Fitting a nanobody to a helical face of 3-dehydroquinate synthase

This site on 3-dehydroquinate synthase mixes two kinds of chemistry. Its helices expose small and hydrophobic residues among arginines, lysines and carboxylates, so a binder has to cover nonpolar surface while accommodating charges of both signs. All structures and effects described here come from computer prediction, not experiment.

The target sequence: MNREVTLPLIVDDRGTLQVSAADVSKLLRTVGGRWVRLVESGEGGLDEDTVAALTIELAKLADRIDVACIAHSSGTTP

The starting nanobody, 114 residues long: DVQLQESGGGLVQAGGSLRLSCAASGSILSFNLVGWWRQAPGKEREFVARILLRRSIKLADSVKGRFTISIDSAENTLALQMNRLKPEDTAVYYCFAFNSRLYWGQGTQVTVSS

Folding the sequences together gives this model.
Amino acid sequence: MNREVTLPLIVDDRGTLQVSAADVSKLLRTVGGRWVRLVESGEGGLDEDTVAALTIELAKLADRIDVACIAHSSGTTP
Amino acid sequence: DVQLQESGGGLVQAGGSLRLSCAASGSILSFNLVGWWRQAPGKEREFVARILLRRSIKLADSVKGRFTISIDSAENTLALQMNRLKPEDTAVYYCFAFNSRLYWGQGTQVTVSS
Repeated sequence: MNREVTLPLIVDDRGTLQVSAADVSKLLRTVGGRWVRLVESGEGGLDEDTVAALTIELAKLADRIDVACIAHSSGTTP
Repeated sequence: DVQLQESGGGLVQAGGSLRLSCAASGSILSFNLVGWWRQAPGKEREFVARILLRRSIKLADSVKGRFTISIDSAENTLALQMNRLKPEDTAVYYCFAFNSRLYWGQGTQVTVSS
């Protein structure tokens, strides 16, 4: 699989570069899945132990971002 | 949405054996990375074992030679065979599975008495 990974950026009213938290969590999951697919294809140079460990850590981080987004959007907690 | 459910935990004397199973609501073979982590009381979760791409196995050093991880495609389960159990293996054992998202089971308690 040979797809580009993109992360849209938004400039806010003060000229500060912003990114959607949901887009970041999606990117992290996509990168992890893509590295696993590269290992599957036999593309050289990728260490399986490193790919497996990083995939898990990226997914855990993406989950934490999604949880934070849900809590913020629901307004259930100050 | 995928659900994972562990079974096979319990109380066992040191030197004994247990076999944990993890059932998936979807096909276990659909996941690129599956495995087990554990968490002892008052400690951080620790890696136990995983299978990558249904072929590449890694076990934590503390369990090598005693634990075996496998996929039972006929029963659609991930298994962890635990032999020569030690009190230090006492923990809640969690299965996990990854394809594009990471899923965790609810955990099963394993208690090894001396």

Numbering runs sequentially along each chain, with no antibody scheme. Each trial modifies the baseline, meaning the best design so far, and every replacement is in the binder.

Trial 1 is L52T+L53F, in CDR2. Leu52 rests against target Glu48, and Leu53 covers target Val36, Val39 and Glu40. With the pair in place, the binder is predicted to fall far short of the baseline. The model cannot place it reliably, so there are no new contacts to read. Threonine's shorter reach or phenylalanine's bulk could be responsible.

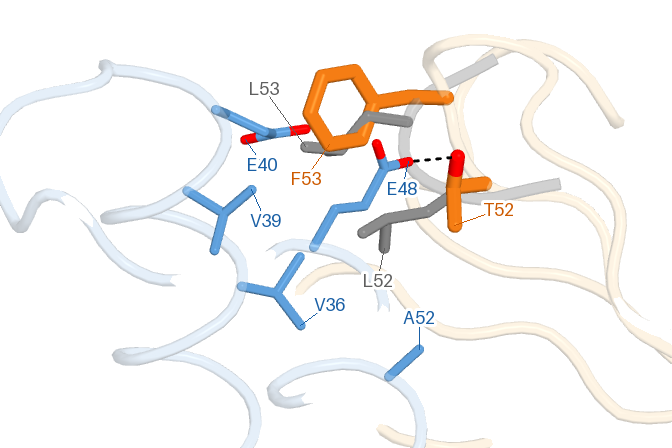
L52T+L53F near target Val36, Val39, Glu40 and Glu48, with old side chains gray, new ones orange and target residues blue. Dashes in these pictures mark polar contacts in a single prediction; some don't hold up in repeat predictions, and the text doesn't count them.

Trial 2, S56Y+L102P, changes a CDR2 serine that hydrogen-bonds to target Glu48 and a CDR3 leucine touching target Ala59. The predicted effect is a severe impairment, again without a dependable binding geometry. Tyrosine may not fit the serine's space, and proline may distort CDR3.

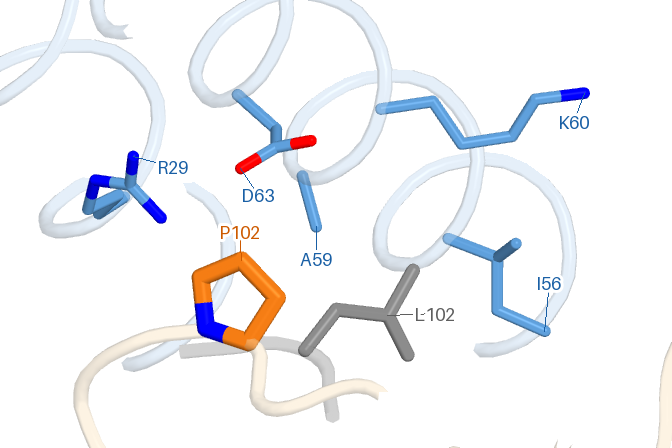
L102P with target Ile56, Ala59 and Lys60.

Trial 3 is N32Y+L52N. Asn32, in CDR1, lies against target Val36, and Leu52 against target Glu48. For predicted binding, the combination is strongly detrimental, and the placement is uncertain. Leu52 has now become polar in two large setbacks, though always alongside another replacement.

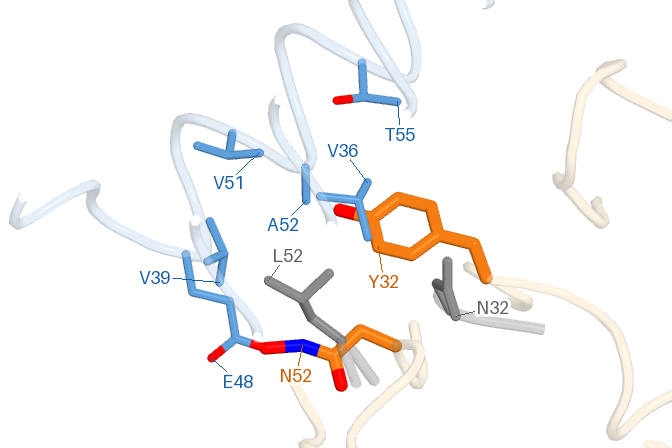
N32Y+L52N near target Val36, Val39 and Glu48.

Trial 4, L29S, alters a CDR1 residue with no consistent target contact. The variant likely ranks alongside the baseline and is not kept. Ser29 also stays off the target, which probably explains the indifference. Binder Arg54 loses its salt bridge to target Glu40 at no evident cost.

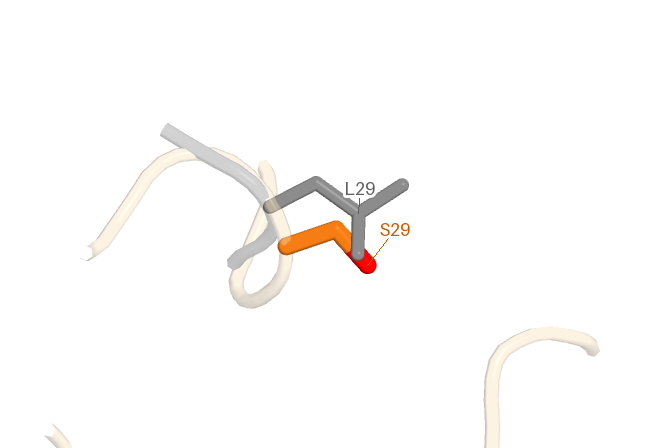
L29S, with no target residue close enough to draw.

Trial 5 is S100Y, at a CDR3 serine that only grazes target Arg29. It shifts predicted binding favorably and joins the baseline. Tyr100 reaches target Thr30 and Gly33. Glycine has no side chain, so the ring plausibly covers a stretch of exposed helix that serine cannot reach.

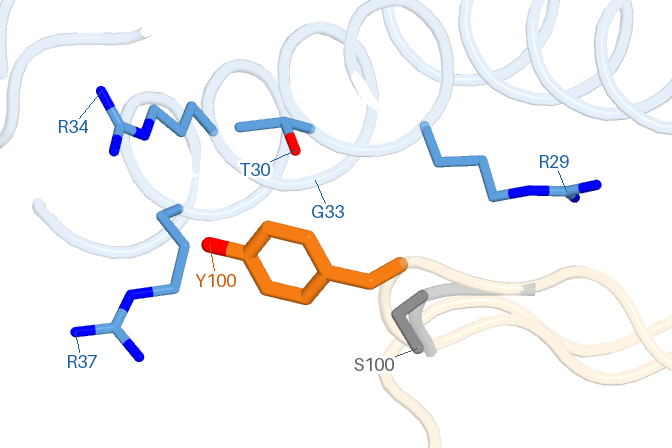
S100Y with target Arg29, Thr30 and Gly33.

Trial 6, Y100E, swaps that ring on target Thr30 and Gly33 for a carboxylate. Computationally, the variant binds less well than the baseline. Glu100 merely brushes target Arg29 and Arg37, forming no salt bridge, although binder Arg101 gains one to target Asp66. Nearby opposite charges seem a poor substitute for packing.

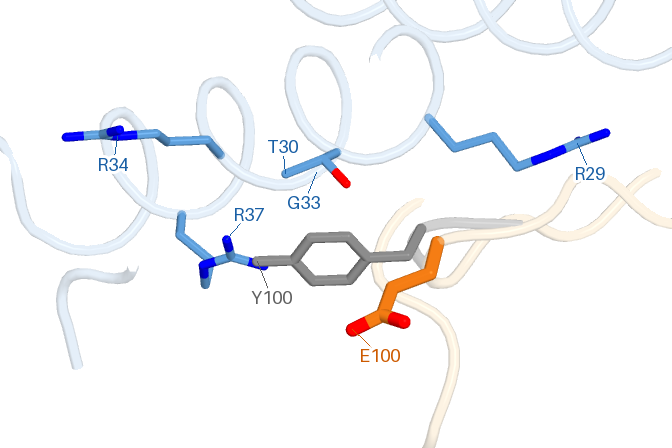
Y100E with target Arg29, Gly33 and Arg37.

Trial 7, L53M+Y100T, changes both the leucine over target Val36, Val39 and Glu40 and the tyrosine on target Thr30 and Gly33. The binder appears to underperform the baseline badly, and no trustworthy complex emerges. Methionine is more flexible than leucine and threonine much smaller than tyrosine, so two patches may loosen at once.

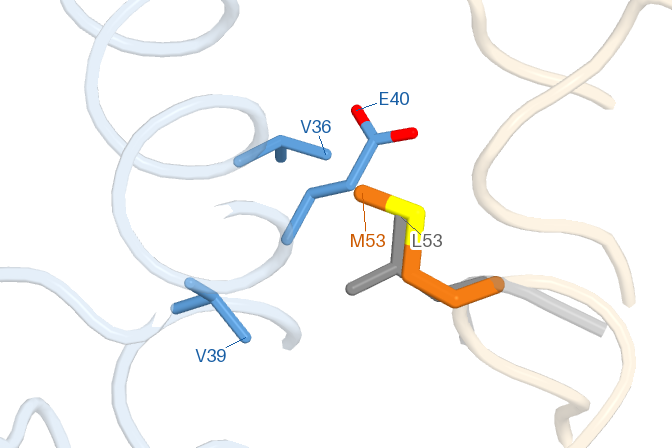
L53M with target Val36, Val39 and Glu40.

Trial 8 is K58R+R101H. In this baseline, CDR2's Lys58 only skims target Asp49, while CDR3's Arg101 sits near the like charge of target Arg29. The result is probably a wash, and neither replacement is kept. Arg58 forms a salt bridge with Asp49, His101 leans on Arg29, and binder Trp37 meets target Ile56. These contacts look helpful and do not explain the lack of gain.

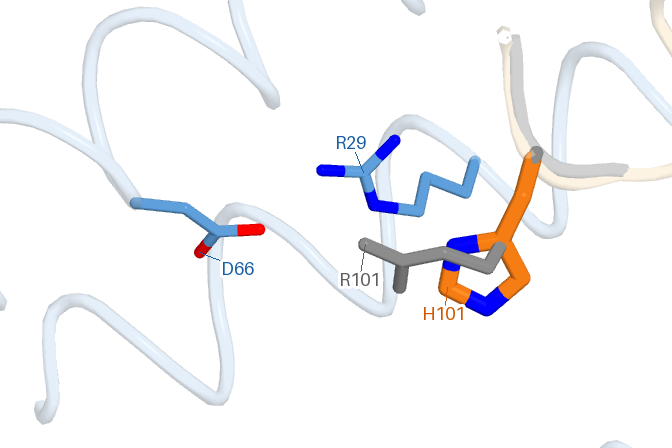
R101H with target Arg29 and Asp66.

Trial 9, L52Y+R101Y, puts tyrosines in place of the leucine on target Glu48 and the arginine beside target Arg29. In the prediction this is highly detrimental, leaving the binder without a credible placement. It is the third such result involving Leu52, which suggests, without isolating it, that this position is selective.

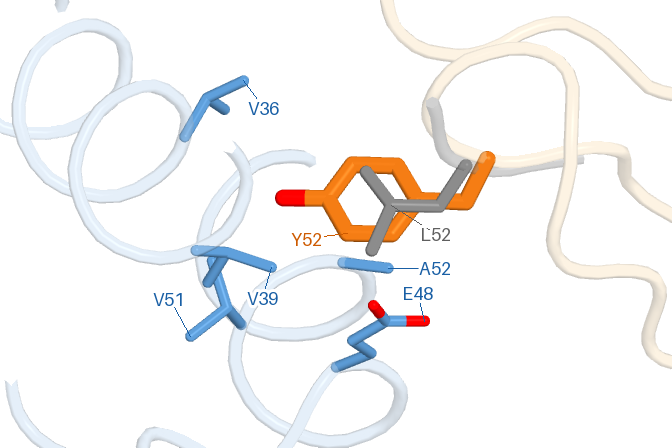
L52Y near target Val36, Val39 and Glu48.

Trial 10 is L33F+R101G. Leu33, in CDR1, sits on target Ala52 and Ile56, and Arg101 is still beside target Arg29. The variant likely ranks far below the baseline, and its docking is unresolved. Phenylalanine could crowd the helix, or glycine could make CDR3 too flexible.

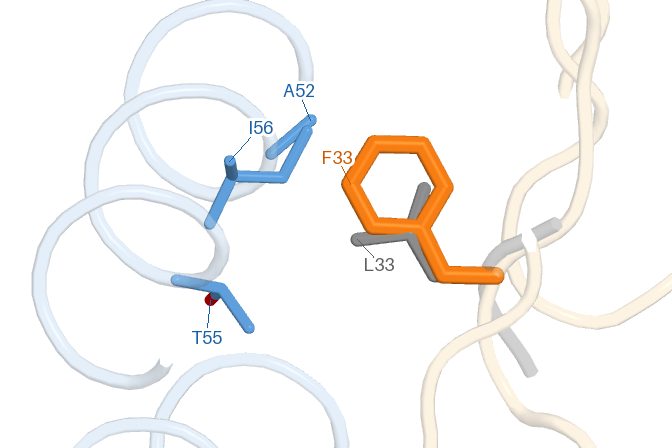
L33F with target Ala52, Thr55 and Ile56.

Trial 11 is L33I+F98W. Leu33 contacts target Ala52 and Ile56, while CDR3's Phe98 spans target Gly32, Gly33, Thr55 and Ala59. The pair moves predicted binding in a favorable direction, and both are carried forward. Ile33 adds Thr55 to the leucine's contacts. Trp98 keeps both glycines and Thr55, trading Ala59 for Val36 and Ile56, and binder Leu102 also reaches Ile56. Fuller packing across the helices is the likely reason, though the credit cannot be divided.

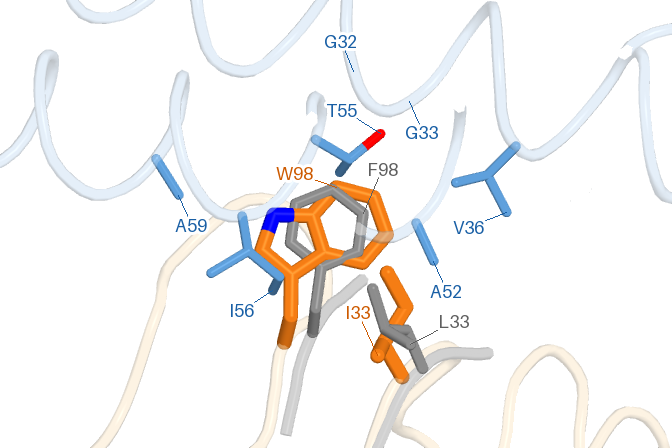
L33I+F98W with target Gly32, Gly33, Val36, Ala52, Thr55 and Ile56.

Trial 12 is N32D+R101Y. Asn32 touches target Val36. Arg101 lies against target Arg29 despite their shared charge and forms a salt bridge with target Asp66. The computed binding compares favorably with the baseline, which takes on both replacements. Asp32 keeps Val36 and adds a salt bridge to target Arg37. Tyr101 stays on Arg29 without the repulsion, giving up the Asp66 bridge, while binder Tyr100 loses target Gly33. Better charge matching plausibly outweighs those losses. That R101Y is acceptable here also points toward L52Y as the trouble in trial 9, although the backgrounds differ.

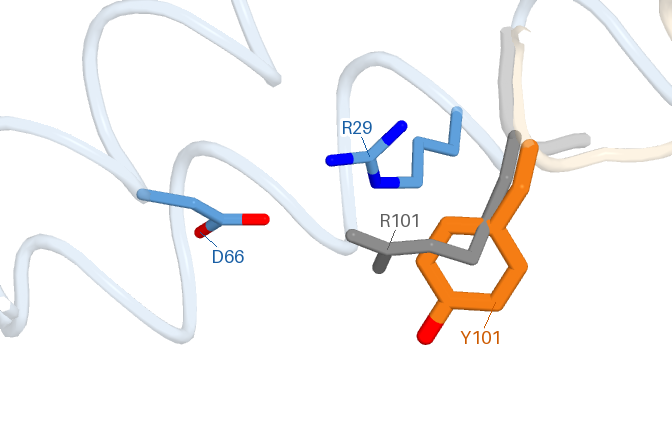
R101Y with target Arg29 and Asp66.

Trial 13 is Y100W+L102Y. Tyr100 now rests on target Arg29, and Leu102 on target Ile56, Ala59 and Lys60. With these in place, the binder is predicted to underperform the baseline. Trp100 contacts Arg29 and Thr30, with a backbone hydrogen bond to Arg29, and binder Arg55 gains a hydrogen bond to the backbone of target Val39. Tyr102, however, loses Ile56. That lost hydrophobic contact may outweigh the additions, but neither replacement is tested alone.

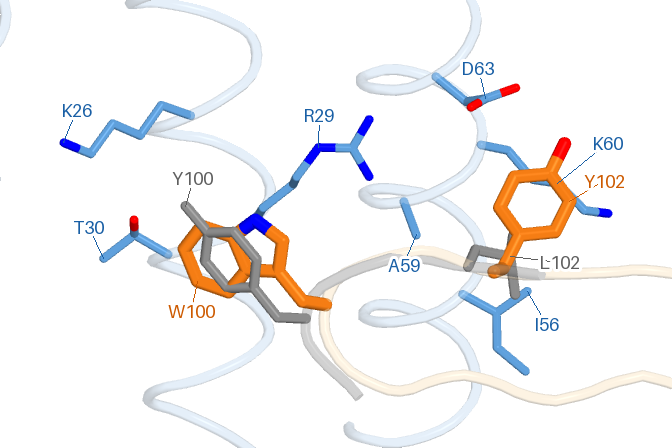
Y100W+L102Y with target Arg29, Thr30, Ile56, Ala59 and Lys60.

Trial 14, Y100L, replaces the ring on target Arg29 with an aliphatic side chain. It is a probable wash, so tyrosine stays. Leu100 makes only glancing contact with target Arg29, Gly33 and Ala59, and the bond from binder Arg55 to the target Val39 backbone appears again. Considering serine and glutamate too, position 100 may need a sizable uncharged side chain more than a ring, at least in this background.

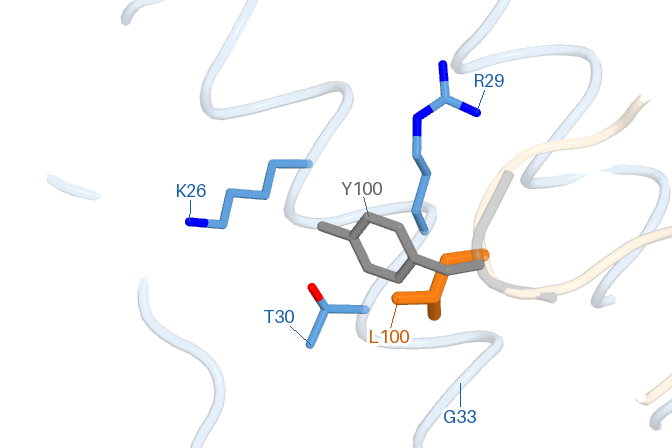
Y100L with target Arg29, Thr30 and Gly33.

Trial 15 is R55N+S56R, in CDR2. Arg55 is in marginal contact with target Val39, Glu40 and Glu48, and Ser56 hydrogen-bonds to Glu48. For predicted binding the pair is neutral, and it is not adopted. Asn55 has no lasting contact, while Arg56 forms a salt bridge with Glu48 and a hydrogen bond to the Val39 backbone. Binder Leu53 loses Val39, so the gains and losses may cancel.

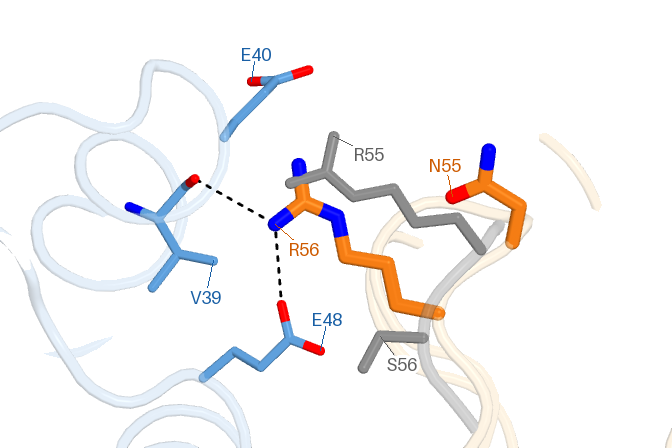
R55N+S56R with target Val39, Glu40 and Glu48.

Trial 16, L53A+R55T, shortens the leucine on target Val36, Val39 and Glu40 and the arginine grazing Val39, Glu40 and Glu48. The variant likely ranks below the baseline. Ala53 retains only Glu40, and Thr55 holds no stable contact. Binder Arg54 regains its bridge to Glu40, but binder Asp32 comes close to that same negative charge. Uncovering the two valines is the likeliest cost, since Arg55 seemed dispensable in trial 15.

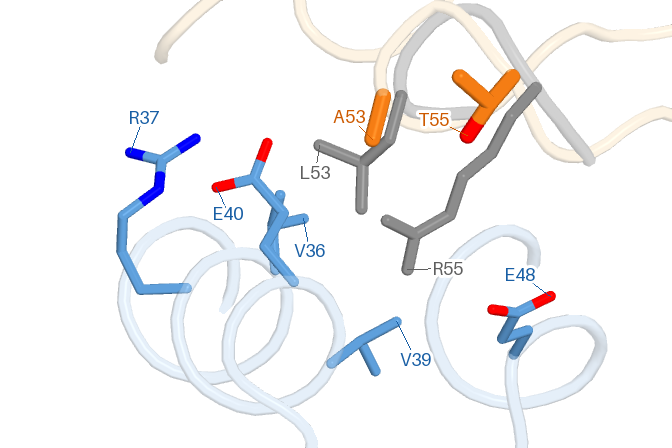
L53A+R55T with target Val36, Val39, Glu40 and Glu48.

The best design is the one from trial 12, carrying N32D+L33I+F98W+S100Y+R101Y. It is predicted to bind far better than the start, with a confidently modelled interface.

Its sequence: DVQLQESGGGLVQAGGSLRLSCAASGSILSFDIVGWWRQAPGKEREFVARILLRRSIKLADSVKGRFTISIDSAENTLALQMNRLKPEDTAVYYCFAWNYYLYWGQGTQVTVSS

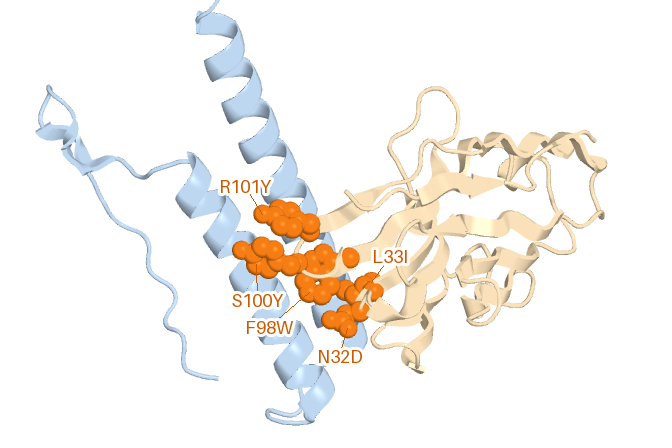
The final complex, with the target pale blue, the binder pale orange and side chains that differ from the start as orange spheres.

The predictions favor a hydrophobic center, with binder Ile33, Phe96, Trp98 and Leu102 gathered around target Ile56 and the tryptophan extending over target Gly32, Gly33 and Val36. In CDR2 they favor keeping Leu52 against target Glu48 and Leu53 over target Val36 and Val39. Around that center, the favored design matches charges: binder Asp32 meets target Arg37, binder Arg50 and Lys58 meet target Asp49, and binder Ser56 hydrogen-bonds to target Glu48. Beside target Arg29, sizable uncharged side chains suit, with tyrosine or leucine at binder position 100 and tyrosine at 101.

The predictions argue against glutamate at 100 and, less firmly because the replacements came in pairs, against changing Leu52 or Leu53, placing phenylalanine at 33 or glycine at 101, or using proline or tyrosine at 102. An extra salt bridge does not reliably improve predicted binding, especially when it comes with a loss of packing.